# Antibody Fv variants against a Bacillus CoA-binding domain-containing protein

Target, a CoA-binding domain-containing protein from Bacillus: MELLILKGCSRQRTRTFIVGTNTRHARELWQDLKKRFPQYKYPQFVSMNPAKLDGVNPSETVLILLPGYSRNPIINCYEFQWLKENAIEVIHINEEEIK

Starting Fv, with heavy and light chains each numbered sequentially: VH: QVQLVESGGGVVQPGRSLRLSCAASGFTFSNNYMHWVRQAPGKGLEWVAVILPFGDNTYSVDSVKGRFTISRDNSKNTLFLQMNSLRAEDTAVYYCAKTYYDDEEDETTTVWGQGTTVTVSS VL: QSVLTQPPSVSAAPGQKVTISCSGSSSNIYYSLVSWYQQLPGTAPKLLIYDNDYRQSGIPDRFSGSKSGTSTTLGITGLQTGDEADYYCGTTDSSSGIEVFGGGTKLTVL

Modelled complex:
């Protein structure tokens, strides 16, 4: 059990999805954040296009919601709502944490 | 060619209502942010409200909350601003604007209409 | 009362450079993307700069944008008399989700 769990974690790389207002906004804020959150090494920036979320396994996903993410149209899409409900962890970053 | 044509402005007394329309053409209406921005005579720009693509999410400036409602009809490519309980300070040119963000190309397209004038006076 | 602060006016001679500042807060500049708009007399505004420093298609490269902390700047080089206009910064406030504009800056080319 423990070996399979460790094997699963190392083989199924935890994917980090970052949502800001748009992908440019998210990338710019992440430049400030990544030094403080080194555990999230392979970020993917979420666009408004829900097709980019096809095939994403929520049980292997960490979702990071930046200030302003509510302006990203992806929030209205089933694919995002399902991911948000089922991800390993949903982290809301507040403005004080970006410095 | 992208076009935004506002209509529905006029002269009204305080406390009355107006509904502004913005007819859109030349682009995919449903995947654009749609905005109302106003400019009082001799003053700067003031953003009024936005409606997001693909849903009913709206945001508006505090001075109009509870009085103005932004909406759209994607089947008719038309943006609306329902303005209730009008006040003298709502006197302005009202611009319709659209913004499209292409996250993959890192490009923004913003186009403004020519505006429609609302005058609120007794 | 604008939440983004711009100087009311700036001026410079033709051919020179000018900068227009826009100061705000963490929620409306630092954590947000800045746009700059030009409004020529009697016309609708036109987008110049989006996403802090990208020029809109068709805008000459003598227009530039930058952002540092809670401040952003529009730069204009090689000033022409046709650049006389009002200039506005605009952003989305991340705490409220609303859009905000600066008070506007009138550019005079002397």

All structures and changes in binding described here come from computation, and none has been measured.

## Design 1: light Y31V

Light Y31, in CDR-L1, lies against target E95 and I98 and hydrogen-bonds to their backbones, while its own backbone bonds to target H25. According to the prediction, the Y31V variant binds the target better than the starting Fv, and it becomes the current lead.

Valine keeps the H25 bond and rests against target L29 and E95. The tyrosine's other hydrogen bonds disappear, as do those from heavy D103 to target M48 and light Y30 to target D32. A compact hydrophobic side chain may fit well enough here to outweigh these losses.

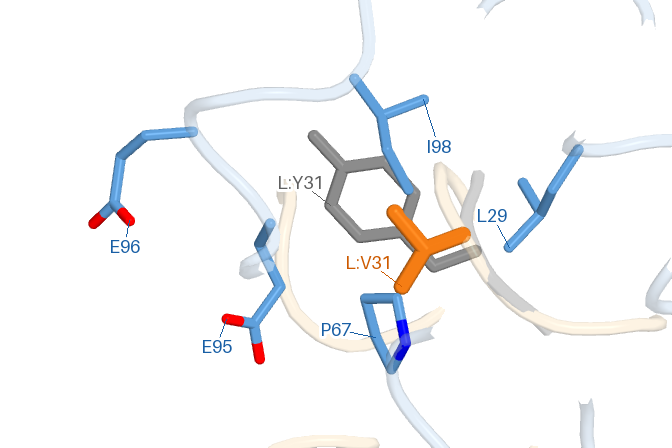
Light Y31V, with the old side chain gray, the new one orange, and target L29, P67, E95, E96 and I98 blue. Each close-up shows one of several predicted models, with close polar atoms joined by dashes; the text counts only contacts that most of the models share.

## Design 2: heavy Y59D

Heavy Y59, in CDR-H2, hydrogen-bonds to target S70 and leans on target R71. The predicted grip of the Y59D variant loosens sharply, and the lead stands.

No reliable bound arrangement emerges. Although aspartate could attract an arginine, it probably lacks the reach and flat surface that let tyrosine engage both residues.

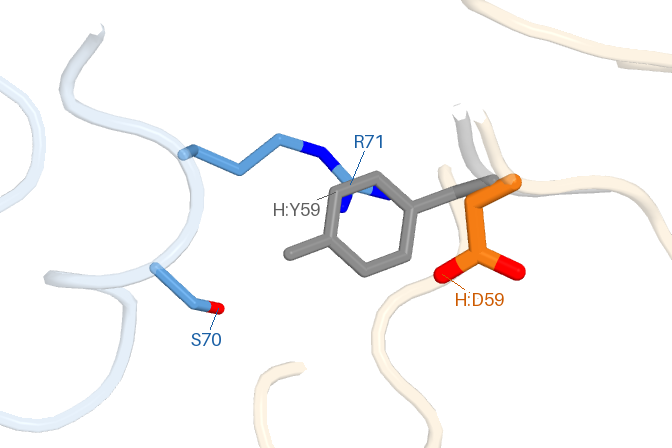
Heavy Y59D beside target S70 and R71.

## Design 3: heavy D106G

Heavy D106, in CDR-H3, contacts target R24 and forms a salt bridge with target R27. D106G is predicted to be strongly unfavorable for binding and is dropped.

The complex cannot be modelled with confidence. Glycine removes the negative charge facing these arginines and may also make the loop too flexible.

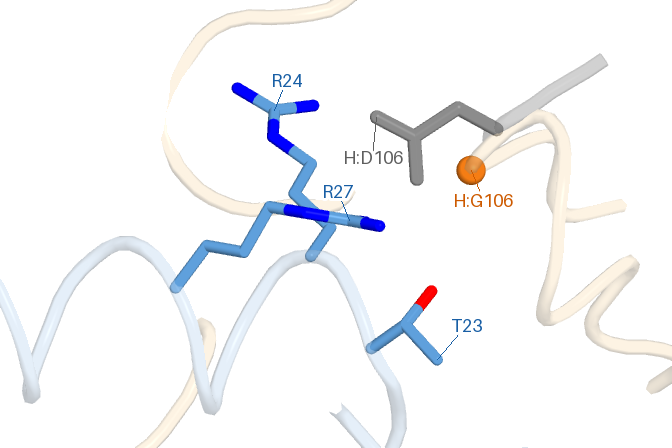
Heavy D106G with target T23, R24 and R27.

## Design 4: heavy V50S/light S94D

Heavy V50, in CDR-H2, grazes target R71, and light S94, in CDR-L3, sits against target P67. The computed affinity conferred by V50S/S94D falls far below that of the current lead, so neither replacement is kept.

The Fv's placement is uncertain. Serine might weaken hydrophobic support beneath CDR-H2, or aspartate might repel nearby target E95, but this pair cannot separate the possibilities.

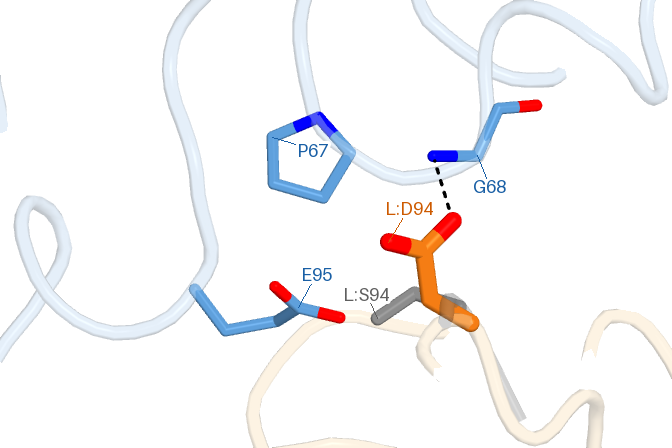
Light S94D near target P67, G68 and E95.

## Design 5: light E99D

Light E99, in CDR-L3, lies along target R71 and forms a salt bridge with it. The E99D variant is predicted to bind better than the current lead and takes its place.

Aspartate retains the salt bridge without the packing. The shorter side chain may hold its charge in place with less crowding or less loss of freedom.

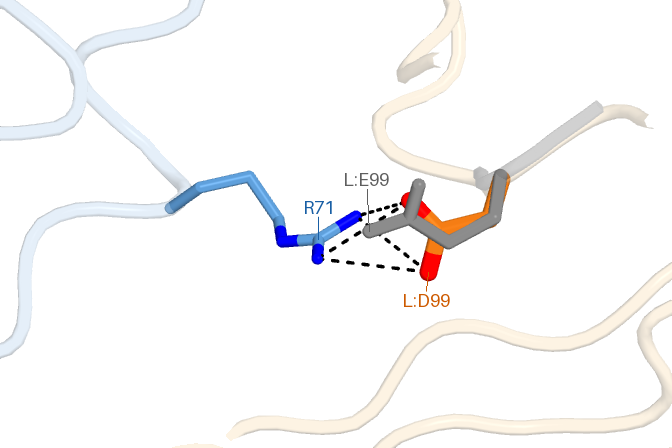
Light E99D facing target R71.

## Design 6: heavy D106E/light Y30R

In the current lead, heavy D106 forms salt bridges with target R24 and R27, and also meets R24 through packing and a backbone hydrogen bond. Light Y30, in CDR-L1, touches target I98 and K99 and bonds to the I98 backbone. The modelled grip of the D106E/Y30R variant tightens, and both replacements are carried forward.

Heavy E106 adds a hydrogen bond to target T23 and keeps the earlier contacts except the R24 salt bridge. Light R30 retains the I98 bond and K99 contact. Elsewhere, heavy D103 loses its bond to T23, the light S95 backbone bonds to target E95, and light D93 comes close to that same acid. Glutamate's longer reach may help, but the gain belongs to the pair.

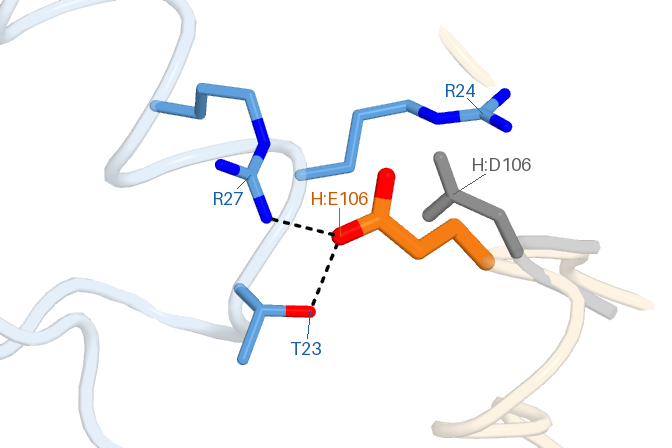
Heavy D106E with target T23, R24 and R27.

## Design 7: light L33F

Light L33, in CDR-L1, rests on target H25. L33F is predicted to be roughly neutral for binding, so leucine stays.

The ring spreads across target R24, H25 and E28. Light N52 loses its hydrogen bond to E28, and light D93 no longer sits close to target E95. The gains and losses may simply cancel.

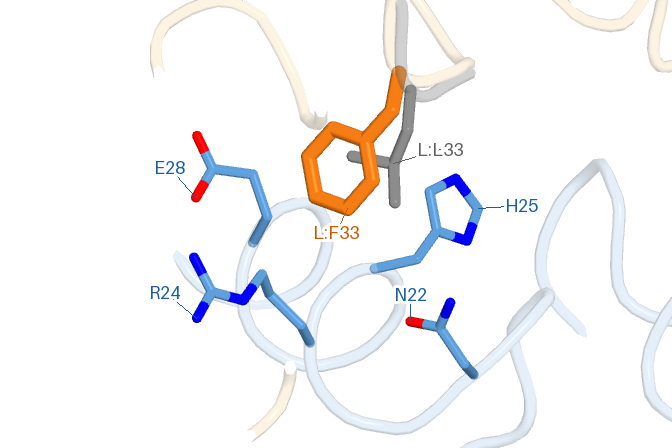
Light L33F among target N22, R24, H25 and E28.

## Design 8: heavy Y100L/light Y54W

Heavy Y100, in CDR-H3, only brushes target M48, while light Y54, in CDR-L2, lies against target R24. The expected affinity conferred by Y100L/Y54W trails that of the current lead by a wide margin, and the pair is set aside.

Tryptophan still meets R24, but leucine makes no lasting target contact. Target E95 loses its bond to light S95 and its proximity to light D93. These changes hardly explain so large a drop. Heavy Y100 might support its loop, or tryptophan might be too bulky.

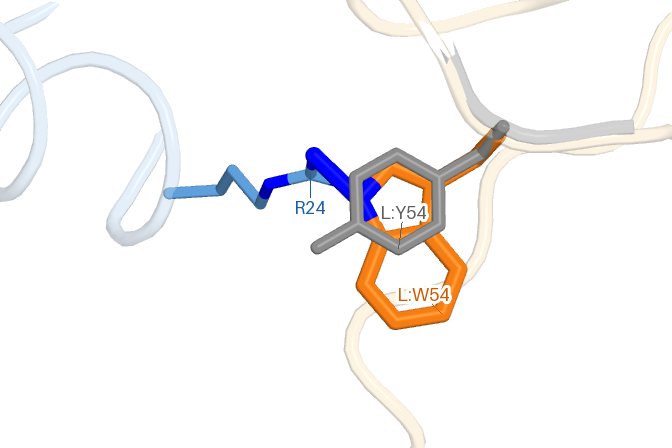
Light Y54W beside target R24.

## Design 9: light Y54Q

Light Y54, with its ring against target R24, is now replaced alone. According to the prediction, the Y54Q variant binds about as well as the current lead, which is retained.

Glutamine makes only glancing contact with R24, suggesting that aromatic packing at this position contributes little.

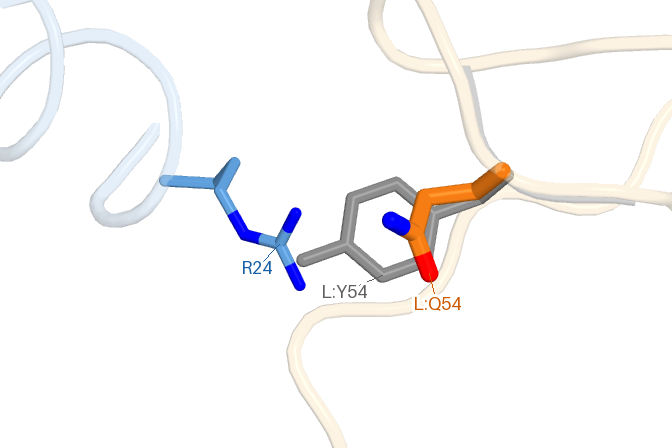
Light Y54Q beside target R24.

## Design 10: light T92Q/S94K

In CDR-L3, light T92 contacts target R71, while light S94 touches target P67 and hydrogen-bonds to target E95. The computed grip of the T92Q/S94K variant loosens, and the lead is unchanged.

Glutamine still contacts R71. Lysine lies against target P67 and G68 without pairing with E95, which also parts from light S95 and D93. Heavy F54 loses contact with target M48. Either replacement could be shifting how the Fv sits.

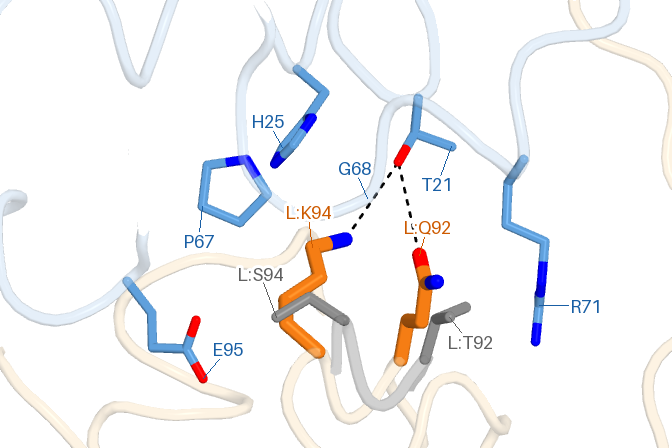
Light T92Q/S94K with target T21, H25, P67, G68, R71 and E95.

## Design 11: heavy N31L

Heavy N31, in CDR-H1, scarcely reaches target M48. N31L is essentially neutral for predicted binding and is not adopted.

Leucine's contact with M48 is just as faint. The position is probably too peripheral for added hydrophobicity to matter.

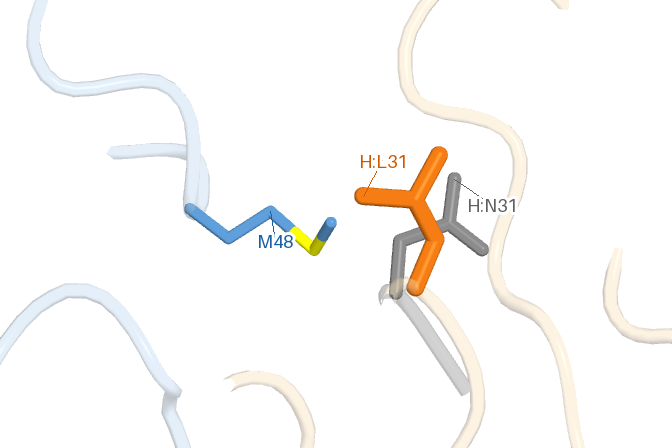
Heavy N31L near target M48.

## Design 12: heavy L52E/light Y50L

Heavy L52, in CDR-H2, presses against target R71, whereas the framework residue light Y50 has no persistent target contact. The predicted affinity conferred by L52E/Y50L lags far behind that of the current lead, and both are discarded.

No dependable model of the complex results. Glutamate may be costly to bury where leucine covered the arginine, and removing the tyrosine may disturb neighboring loops. Neither effect is isolated.

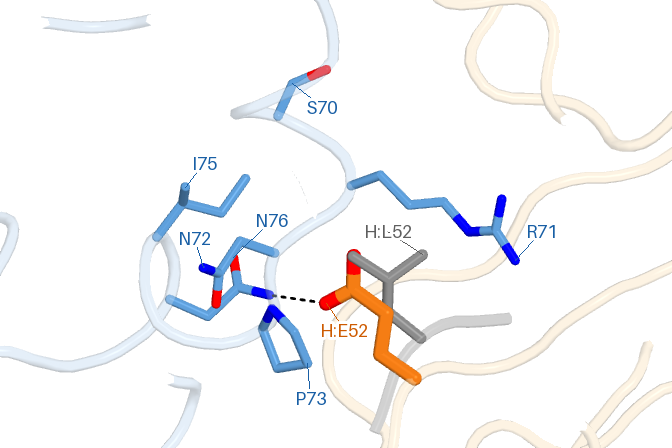
Heavy L52E with target S70, R71, N72, P73, I75 and N76.

## Design 13: heavy Y59T/Y101L

Heavy Y59 bonds to target S70 and flanks target R71. Heavy Y101, in CDR-H3, lies against target N22 and R24 and hydrogen-bonds to target T23 and the R24 backbone. The Y59T/Y101L variant is predicted to bind far worse than the current lead, so both tyrosines stay.

Threonine has no stable hold on the target, and leucine keeps only N22. Light T92 and S94 lose their packing, and light D93 parts from target E95. Both replacements remove a ring with a far-reaching hydroxyl. The result agrees with heavy Y59D, although the share due to Y101L is unknown.

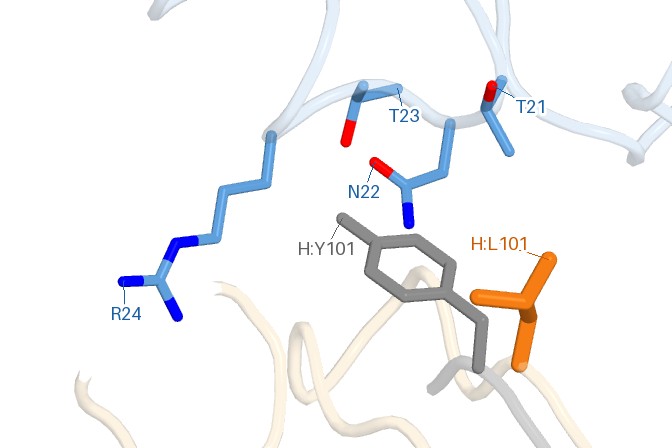
Heavy Y101L with target T21, N22, T23 and R24.

## Design 14: light S95G

Light S95, in CDR-L3, hydrogen-bonds through its backbone to target E95. The modelled grip of the S95G variant neither tightens nor loosens appreciably, and serine remains.

Glycine makes the same backbone bond, which likely explains why the side chain is dispensable.

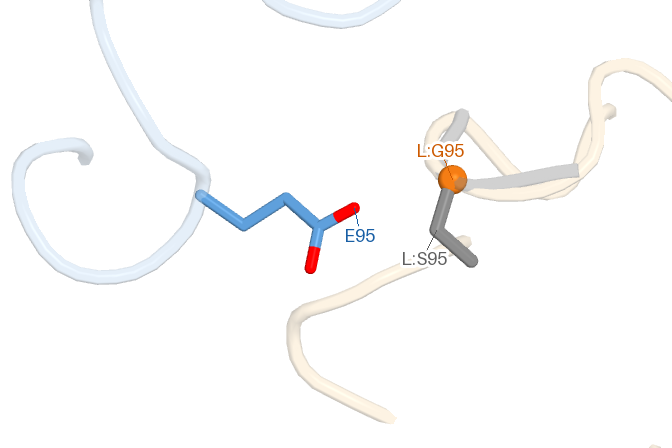
Light S95G next to target E95.

## Design 15: light T92L

Light T92 sits against target R71. T92L is computed to be favorable for binding, and this design becomes the current lead.

Leucine also contacts R71, and light D93 is no longer close to target E95. Less repulsion may help, but that separation also occurs in designs that do not improve. A better nonpolar fit against the arginine is a plausible reason, consistent with the lack of gain in the pair containing polar T92Q.

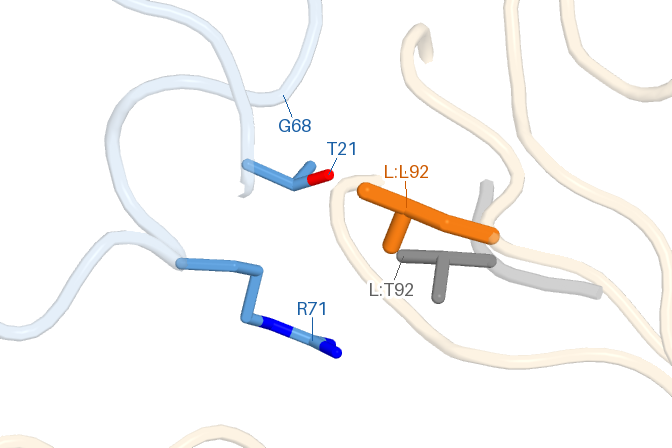
Light T92L with target T21, G68 and R71.

## Design 16: light R30G

Light R30 bonds to the backbone of target I98 and lies along target K99. The predicted affinity conferred by R30G trails that of the current lead, so arginine is kept.

Glycine retains only a faint contact with I98. Reaching this end of the target seems to take a long side chain, such as arginine or the original tyrosine.

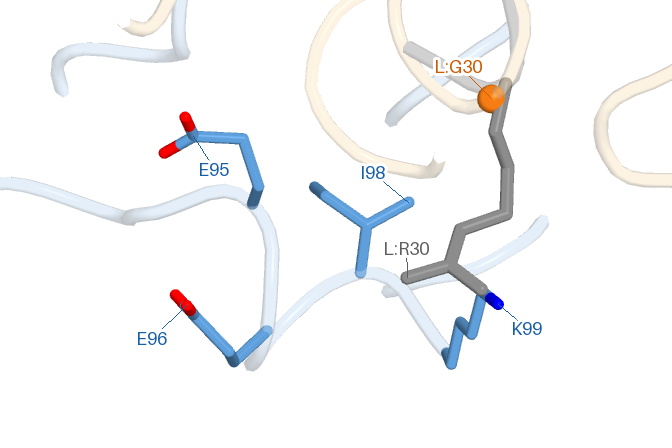
Light R30G near target E95, E96, I98 and K99.

## Design 17: light S94D

Light S94 rests against target P67. According to the prediction, the S94D variant binds much like the current lead, which stays in place.

Aspartate keeps P67 and bonds to the backbone of target G68, but sits near the like charge of target E95. Heavy D103 gains contact with target M48, and light R30 bonds to the target K99 backbone. Repulsion may offset these additions. This tolerance points toward heavy V50S as the problem in design 4, though the surrounding sequence has since changed.

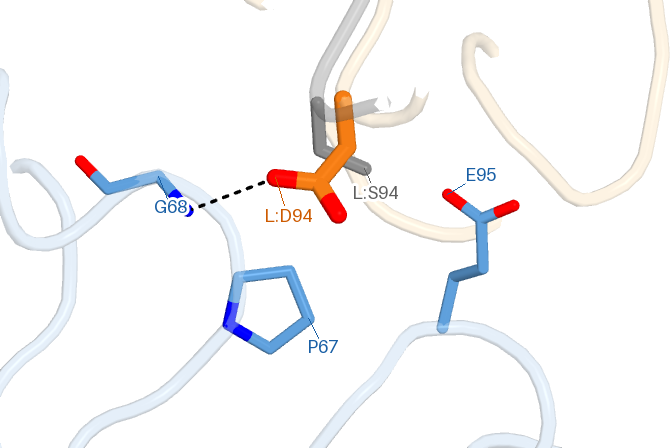
Light S94D with target P67, G68 and E95.

## Design 18: light S27R

Light S27, in CDR-L1, just skims target E95. S27R is expected to be about neutral for binding and is not carried forward.

Arginine lies against E95 without forming a salt bridge. The added contact may only repay the cost of restraining a flexible side chain.

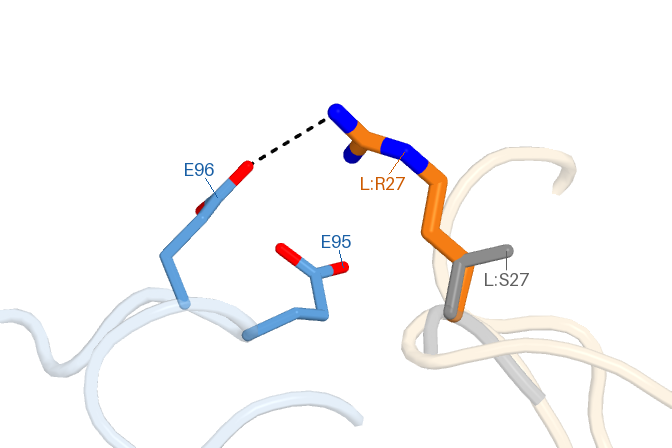
Light S27R near target E95 and E96.

## Heavy D106E with light Y30R/Y31V/T92L/E99D

Design 15 ranks best overall and is predicted to bind far better than the starting Fv. Its interface is modelled with confidence.

Its sequence: VH: QVQLVESGGGVVQPGRSLRLSCAASGFTFSNNYMHWVRQAPGKGLEWVAVILPFGDNTYSVDSVKGRFTISRDNSKNTLFLQMNSLRAEDTAVYYCAKTYYDDEEEETTTVWGQGTTVTVSS VL: QSVLTQPPSVSAAPGQKVTISCSGSSSNIRVSLVSWYQQLPGTAPKLLIYDNDYRQSGIPDRFSGSKSGTSTTLGITGLQTGDEADYYCGTLDSSSGIDVFGGGTKLTVL

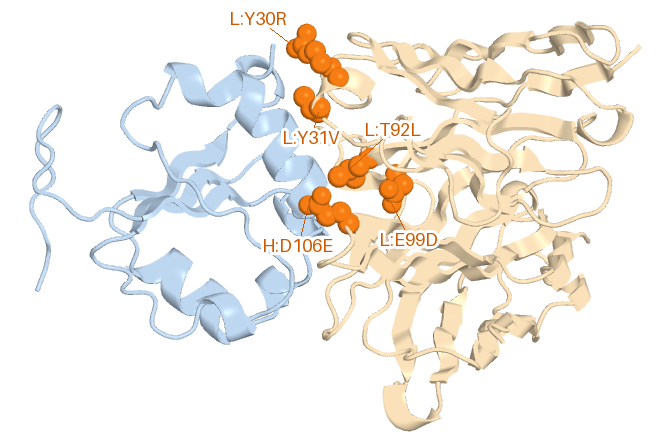
The whole final complex, with the target pale blue, the Fv pale orange, and side chains that differ from the start as orange spheres.

## What this target wants from a binder

The predictions favor surrounding target R71 with nonpolar surface and a well-placed charge. Heavy L52, heavy Y59 and light L92 pack around it, heavy Y33 and the light G97 backbone supply hydrogen bonds, and light position 99 provides a salt bridge, preferably through aspartate. Nearby, heavy Y33, P53 and F54 cover target P73, though these positions are untested.

At target T23, R24 and R27, the models favor an acid at heavy 106, alongside the hydrogen-bonding ring of heavy Y101. Glutamate bridges both arginines in the final complex, but its advantage over aspartate is seen only together with light Y30R. Near target E95, I98 and K99, they favor compact valine at light 31 and a long, hydrogen-bonding side chain at light 30.

The predictions argue against aspartate at heavy 59 and glycine at heavy 106 or light 30. Replacing heavy V50, L52, Y100 or Y101 also looks risky, although that evidence comes only from pairs. The single replacements tried at heavy 31 and light 27, 33, 54, 94 and 95 change little, even when they add contacts. Predicted binding gains more from adjusting side-chain size and chemistry at established contacts than from simply touching more of the target.